Shaping a minibinder against a GCN5-related N-acetyltransferase

The target is a GCN5-related N-acetyltransferase from Bacillaceae. Its binding site combines a helical patch of hydrophobic and acidic residues with strands and loops bearing tryptophans and charged side chains.

Target sequence: MIREMKEEDLERVVEIVAANNPTLADLARCDISEGHRKETARFFVAEENRHVVGVMGYEKDRWGVQDIYWAIWLFVDPIWQRRGIATKLYGHIEEELRRLGCRKVYLDVGNESEHEAAIAFHKANGFVLEGYLRDYWSDGEDFLIFAKRLS

Starting binder, 64 residues: SELSEENLSFGEIAEAVMSMPPEEAAEFIRAAIPDPFRRRKFLMRLAKKMPPGQFSEVLELLSQ

Co-folded model of the target and the binder:
């Protein structure tokens, strides 16, 4: 079942992020909590047997384009991976974005060599690579931008 | 919001804040990267380099 994240889900969501990448746990707590509280982002969770096992969110375009959105914080509990949970989370997000009149949804990932599985997942869901900025953040830290047109 | 701080790369900012007390690091980051989107991306990268306890303190200060 996919539902909107509640405040009480936050620590479980952070546990899911940490299980995938421990270095992101504290940032996830701060960023997700702030986005939820300030209503600058919306987050959805996947439940299996009354347990939260995945998270995904979206936010409005950073440069203010009214019909552009960015997908953020897609993570699935490692125990529950490869069972279609990420696809269900994205399907719900895409349906919501279509309802909002979204023309294109963007997301970014880090270096291709470090995020191969995530990149393959996004390509399988119809995202295409639109930007590849080598060393954009720092030496060895690329900025890969994927997009999917919805209208 | 210091112009000299805004001219630094993410690598230069990361190197500078590694030797600062958390309060100074938070103020430096806030001034150097005022944009929330760029700041989120910087913090994702800083998390890989900064000791977890130190990083948590900086985040808490930035979240106030």
């Amino acid at each position: 079942m996919i539902r909107e994240m509640k405040e009480e889900d936050l620590e479980r969501v952070v546990e899911i992020v940490a299980a995938n990448n421990p270095t992101l746990a504290d940032l996830a707590r701060c960023d997700i909590s702030e986005g939820h509280r300030k209503e600058t982002a919306r987050f959805f969770v996947a439940e299996e047997n009354r347990h939260v096992v995945g998270v995904m969110g979206y936010e409005k375009d950073r440069w203010g384009v009214q019909d552009i959105y960015w997908a953020i914080w897609l993570f699935v509990d490692p125990i529950w991976q490869r069972r279609g949970i990420a696809t269900k989370l994205y399907g719900h997000i895409e349906e919501e974005l279509r309802r909002l009149g979204c023309r294109k949804v963007y997301l970014d990932v880090g270096n291709e060599s470090e995020h191969e599985a995530a990149i393959a997942f996004h390509k399988a869901n119809g995202f295409v690579l639109e930007g590849y900025l080598r060393d954009y953040w720092s030496d060895g830290e690329d900025f890969l931008i994927f997009a999917k047109r919805l209208s | 919001s210091e112009l000299s701080e805004e001219n630094l790369s993410f690598g230069e900012i990361a190197e500078a804040v590694m030797s600062m007390p958390p309060e100074e690091a938070a103020e430096f980051i806030r001034a150097a990267i005022p944009d929330p989107f760029r700041r989120r991306k910087f913090l994702m990268r800083l998390a890989k380099k900064m000791p977890p306890g130190q990083f948590s303190e900086v985040l808490e200060l930035l979240s106030q």

All structures and binding effects here are computed rather than measured, and may be mistaken. Each design makes substitutions in the parent sequence, the best binder so far, which changes only when a design improves on it.

The first design changes F to E at position 37, K to L at 49 and L to I at 59. Binder F37 rests on target R62, W137 and F143, and binder L59 on target D26, L27 and C30; position 49 has no steady contact. After these substitutions, the binder is predicted to hold on far more loosely than the parent. No reliable pose emerges, perhaps because an aromatic contact is lost.

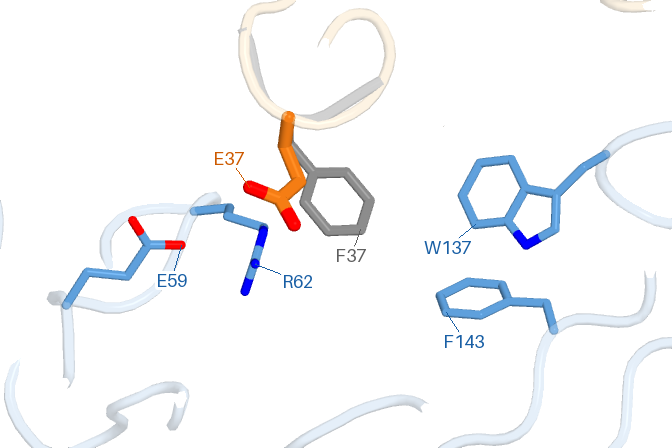
F to E at 37, overlaid on the parent pose, with the old side chain gray, the new orange, and target E59, R62, W137 and F143 blue. Only one of the repeated predictions is pictured each time, with dashes for its possible hydrogen bonds; the discussion ignores those that don't recur across predictions.

Next comes S to R at position 56, where serine hydrogen-bonds to target D26. This variant is predicted to perform better and becomes the parent. Arginine lies against D26 and forms a salt bridge, so charge pairing probably explains the gain.

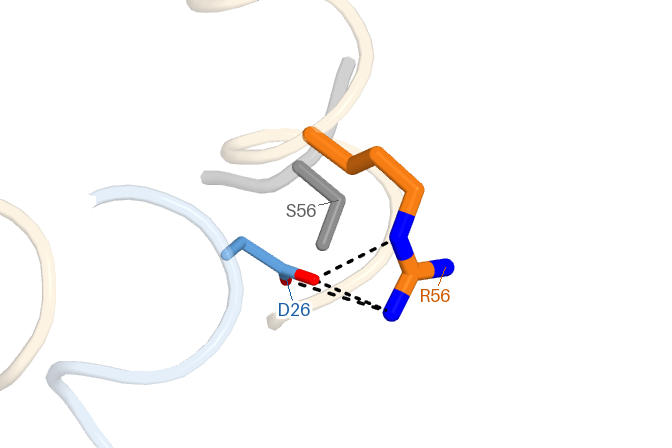
S to R at 56, beside target D26.

Now take F to M at position 37, A to N at 47 and F to I at 55. The old residues touch the target around R62, T23 and D26, respectively. Predicted association is strongly disfavored relative to the parent, with no dependable pose. Losing two rings or crowding T23 could be responsible.

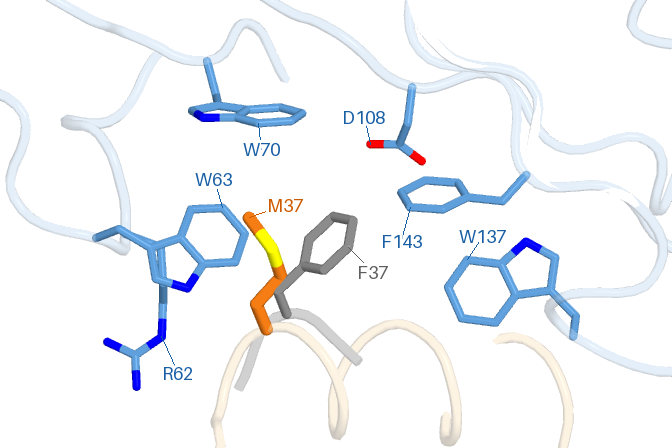
F to M at 37, near target R62, D108, W137 and F143.

Another design combines R to Q at position 45, A to H at 47 and F to L at 55. The arginine bonds with target S138 and E141, while the others touch target T23 and D26. Computed binding worsens sharply. The pose is uncertain, but glutamine cannot preserve the salt bridge to E141.

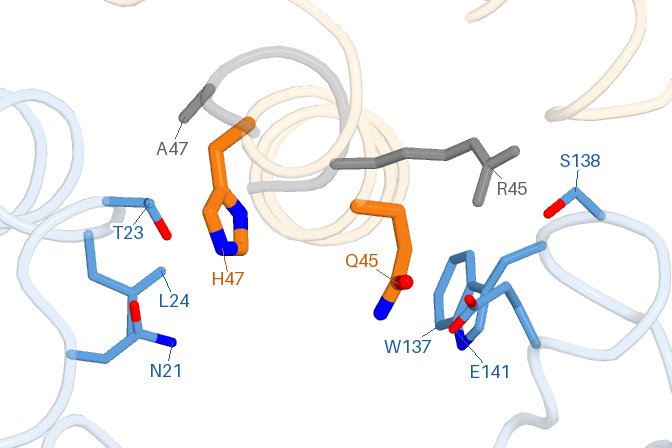
R to Q at 45 and A to H at 47, near target T23, S138 and E141.

Consider A to R at position 14, K to D at 41 and K to S at 48. The alanine has no steady contact, binder K41 pairs with target D108 and touches target W137, and binder K48 meets target T23. Modelled in complex, this variant seems a stronger binder and becomes the parent.

The pose shifts. Binder R14 hydrogen-bonds to target S138 and takes over from binder R45 the salt bridge to target E141. Binder D41 pairs with target R62, although it lies near the like-charged D108. Binder S48 still meets T23, and binder F55 moves onto target L27. The new charge pairs plausibly outweigh the repulsion, but no substitution can be credited alone.

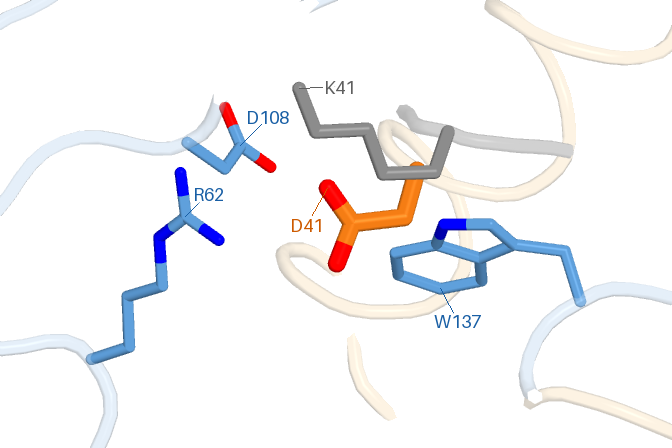
K to D at 41, near target R62, D108 and W137.

The next substitutions are R to T at position 14, M to W at 44 and F to S at 55. The arginine holds target S138 and E141, the methionine touches target L27 and W73, and the phenylalanine shares L27. The binder is expected to grip far more loosely, and its placement is unresolved. Tryptophan may be too bulky, while threonine gives up a charge pair.

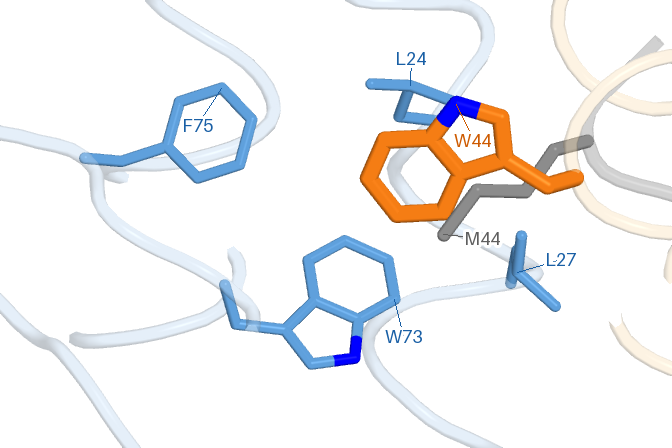
M to W at 44, near target L24, L27, W73 and F75.

Now change F to I at position 37 and R to K at both 45 and 56. Their target partners are E59 and R62 for the ring, and W137 and D26 for the respective arginines. The variant is predicted to perform worse than the parent. Isoleucine keeps only R62, and both lysines keep their partners, but the D26 salt bridge disappears, as does binder S48's contact with target T23. These losses may add up.

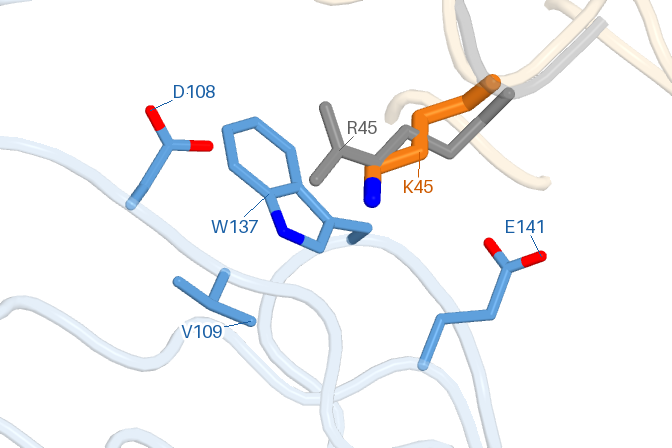
R to K at 45, near target D108, W137 and E141.

Another design makes E to P at position 5, G to A at 11 and F to Y at 37. The glutamate has no steady contact, the glycine grazes target W137 and S138, and the ring meets target E59 and R62. Predicted association is favored, and all three carry forward. Tyrosine rests on R62, alanine grazes S138, proline has no steady partner, and binder R38 approaches the like-charged R62. These contacts do not explain the gain.

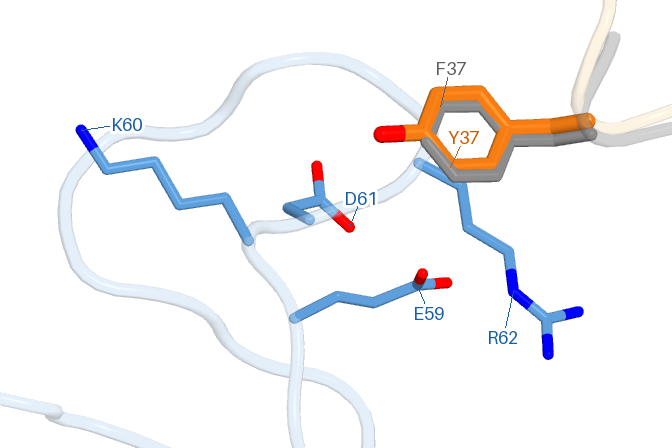
F to Y at 37, near target E59, K60 and R62.

Take R to Q at position 14, M to F at 44 and R to F at 45. On the target, the first engages S138 and E141, the second L27 and W73, and the third W137 and E141. Computed binding worsens greatly, leaving no trustworthy pose. Removing two positive charges near E141 may contribute, as may a rigid ring at 44.

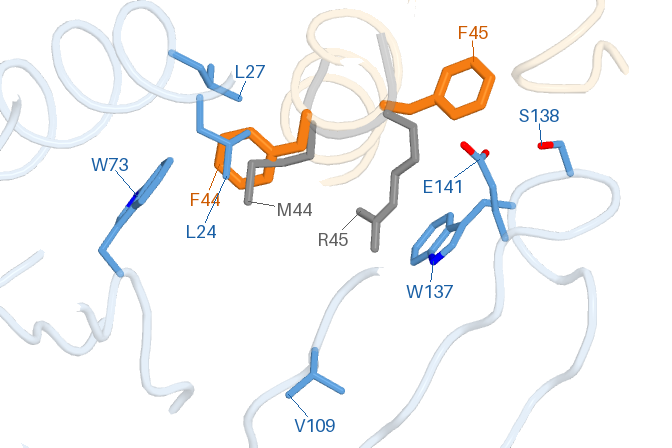
M to F at 44 and R to F at 45, overlaid on the parent pose near target L27, W73, W137 and E141.

Next are Y to E at position 37, P to Q at 52 and L to F at 59. The tyrosine touches target R62, the proline brushes target D26, and the leucine sits on target D26, L27 and C30. The modelled variant seems a far weaker binder, with no settled pose. A negative charge near R62 may be a poor replacement for a ring.

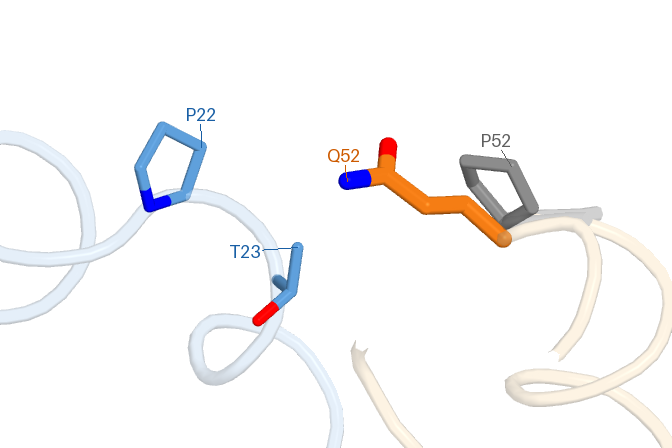
P to Q at 52, overlaid on the parent pose near target P22 and T23.

Consider R to K at position 40, D to F at 41 and R to P at 45. Binder R40 forms salt bridges with target D31 and E59, binder D41 pairs with target R62, and binder R45 touches target W137 and E141. The predicted hold is far looser and the pose unclear. Charge pairing probably suffers, and proline may disrupt the binder's third helix, which carries all three positions.

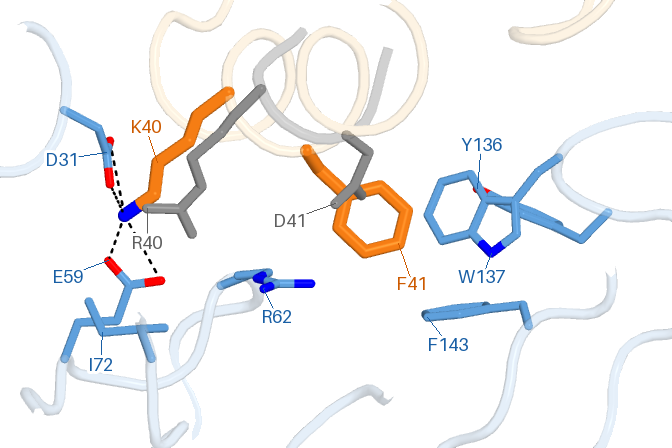
D to F at 41 and R to K at 40, near target D31, E59, R62 and W137.

The same helix now receives R to P at position 38, R to I at 40 and L to Q at 43. These residues respectively lie near target R62, bridge target D31 and E59, and touch target L27. The variant is predicted to perform far worse and cannot be placed reliably. Lost salt bridges, lost hydrophobic packing and a distorted helix are all plausible causes.

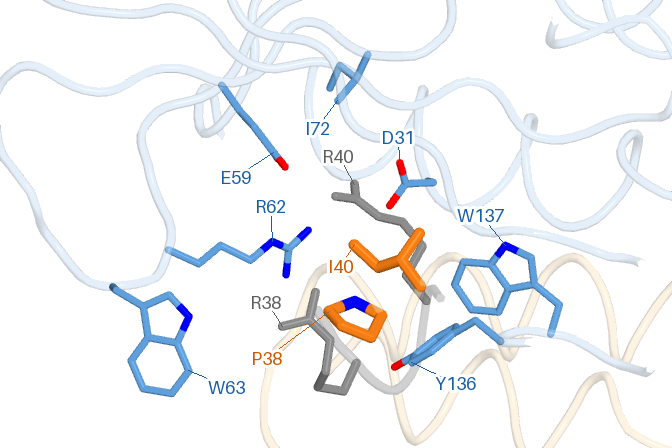
R to I at 40 and R to P at 38, near target D31, E59 and R62.

Another design changes M to L at position 18, I to Y at 33 and M to L at 44. Only M44 steadily touches the target, at L27 and W73. Computed association is favored, making this the parent. Binder L44 keeps only L27, and positions 18 and 33 still lack steady contacts. Binder Y37 gains target E59, binder R38 leaves target R62, and binder R45 loses target E141. Reduced repulsion or better internal packing might help, but the cause is not isolated.

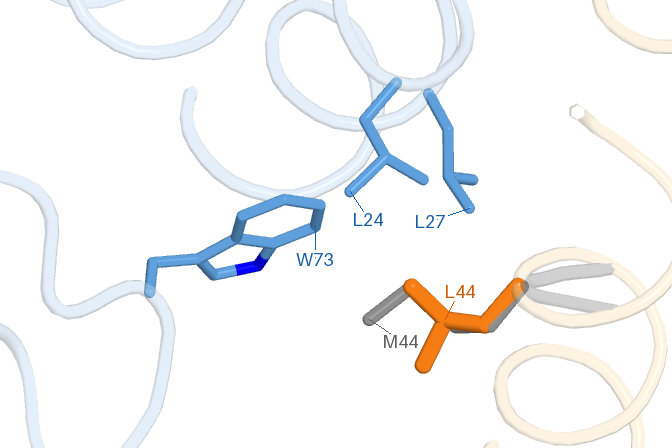
M to L at 44, near target L24, L27 and W73.

Now take F to W at position 10, A to K at 11 and R to Y at 45. All three old residues meet target W137, the alanine only lightly. Predicted binding worsens markedly, without a dependable pose. Bulkier groups may crowd that tryptophan.

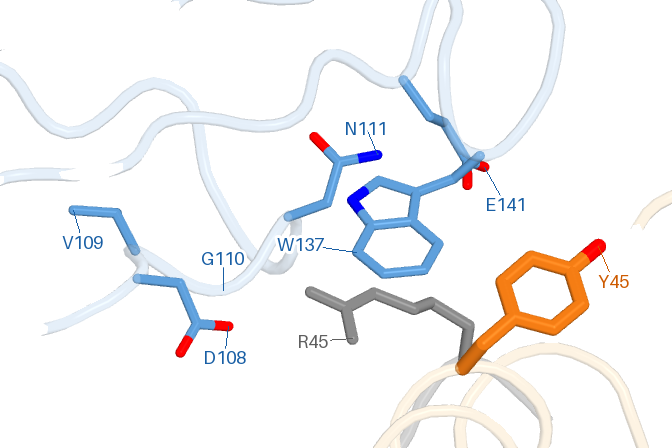
R to Y at 45, near target D108, W137 and E141.

Next come A to S at position 47, S to L at 48 and L to Y at 59. The first two touch target T23, and the third target D26, L27 and C30. In the model, this variant seems a much weaker binder, and its position is uncertain. Tyrosine may fit poorly where leucine meets the target helix.

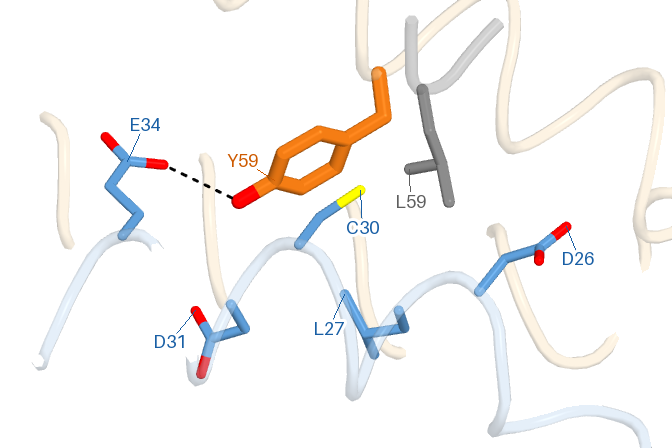
L to Y at 59, near target D26, L27 and C30.

Consider L to Q at position 44, R to Q at 45 and F to L at 55. The leucine and phenylalanine rest on target L27, and the arginine on target W137. The binder is predicted to hold on far more loosely. The glutamines keep those partners, but binder L55 only grazes target T23 and D26. Binder Y37 loses target E59, and binder A47 and S48 lose T23. Binder K49 gains a salt bridge to target E141, while binder R56 nears the like-charged target R29. Poorer hydrophobic packing around L27 is a likely cost.

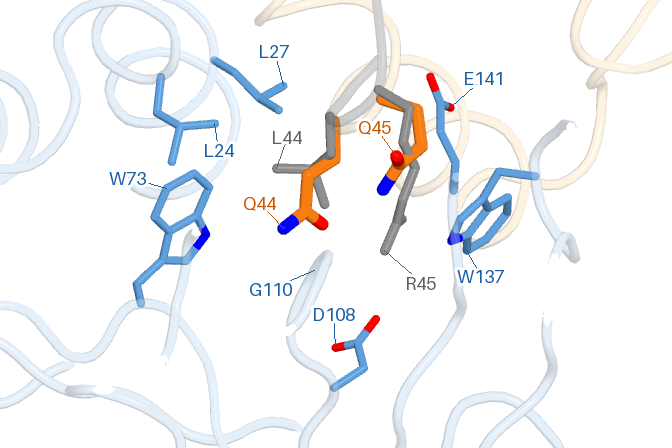
R to Q at 45 and L to Q at 44, near target L27, W73 and W137.

Another design combines R to V at position 45, S to D at 48 and R to H at 56, whose target partners are W137, T23 and D26. It is predicted to perform far worse than the parent, with no reliable pose. Removing positive charges and adding a negative one probably suits this acidic site poorly.

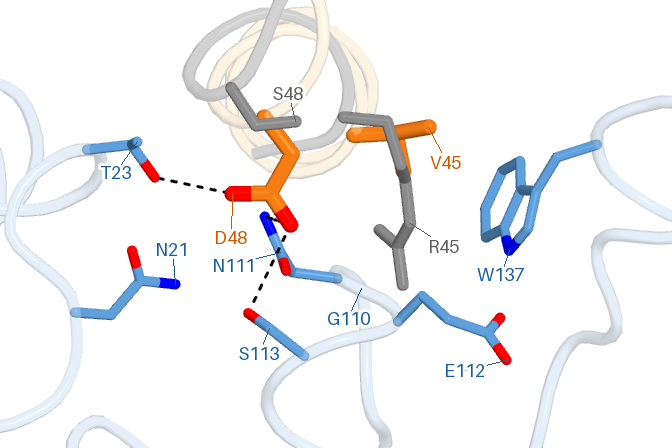
R to V at 45 and S to D at 48, near target T23, E112 and W137.

The best design overall is the parent that gained leucine at 44, and it is predicted to bind far better than the start, in a well-defined pose. Its substituted residues are P5, A11, R14, L18, Y33, Y37, D41, L44, S48 and R56.

Final binder: SELSPENLSFAEIREAVLSMPPEEAAEFIRAAYPDPYRRRDFLLRLASKMPPGQFREVLELLSQ

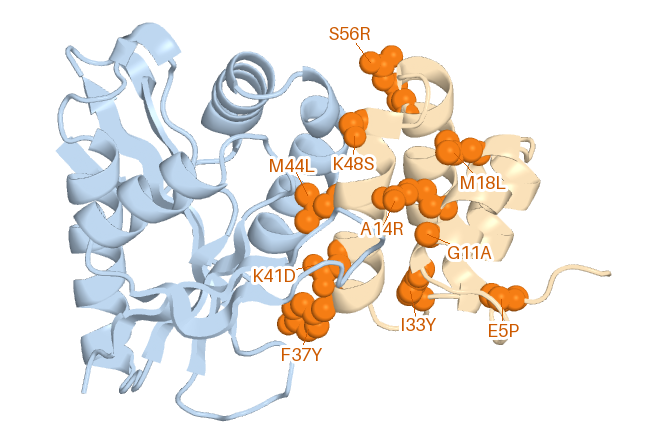
The final complex, with the target pale blue, the binder pale orange and side chains that differ from the start as orange spheres.

The predictions favor a hydrophobic patch flanked by matched charges. Binder L43, L44, F55 and L59 cover target L27, with the small binder A47 and S48 against target T23. Arginines at 14, 40 and 56 pair with the target's acids: E141, then D31 and E59, then D26. An aromatic ring at 37 and aspartate at 41 meet target R62, while binder F10 and R45 rest on target W137.

The predictions disfavor replacing those arginines, losing the ring at 37 or 55, placing aromatics at 44 or 59, enlarging 47, or putting proline in the third helix. Only arginine at 56 is tested alone, so the other preferences are inferences from contacts and combined substitutions.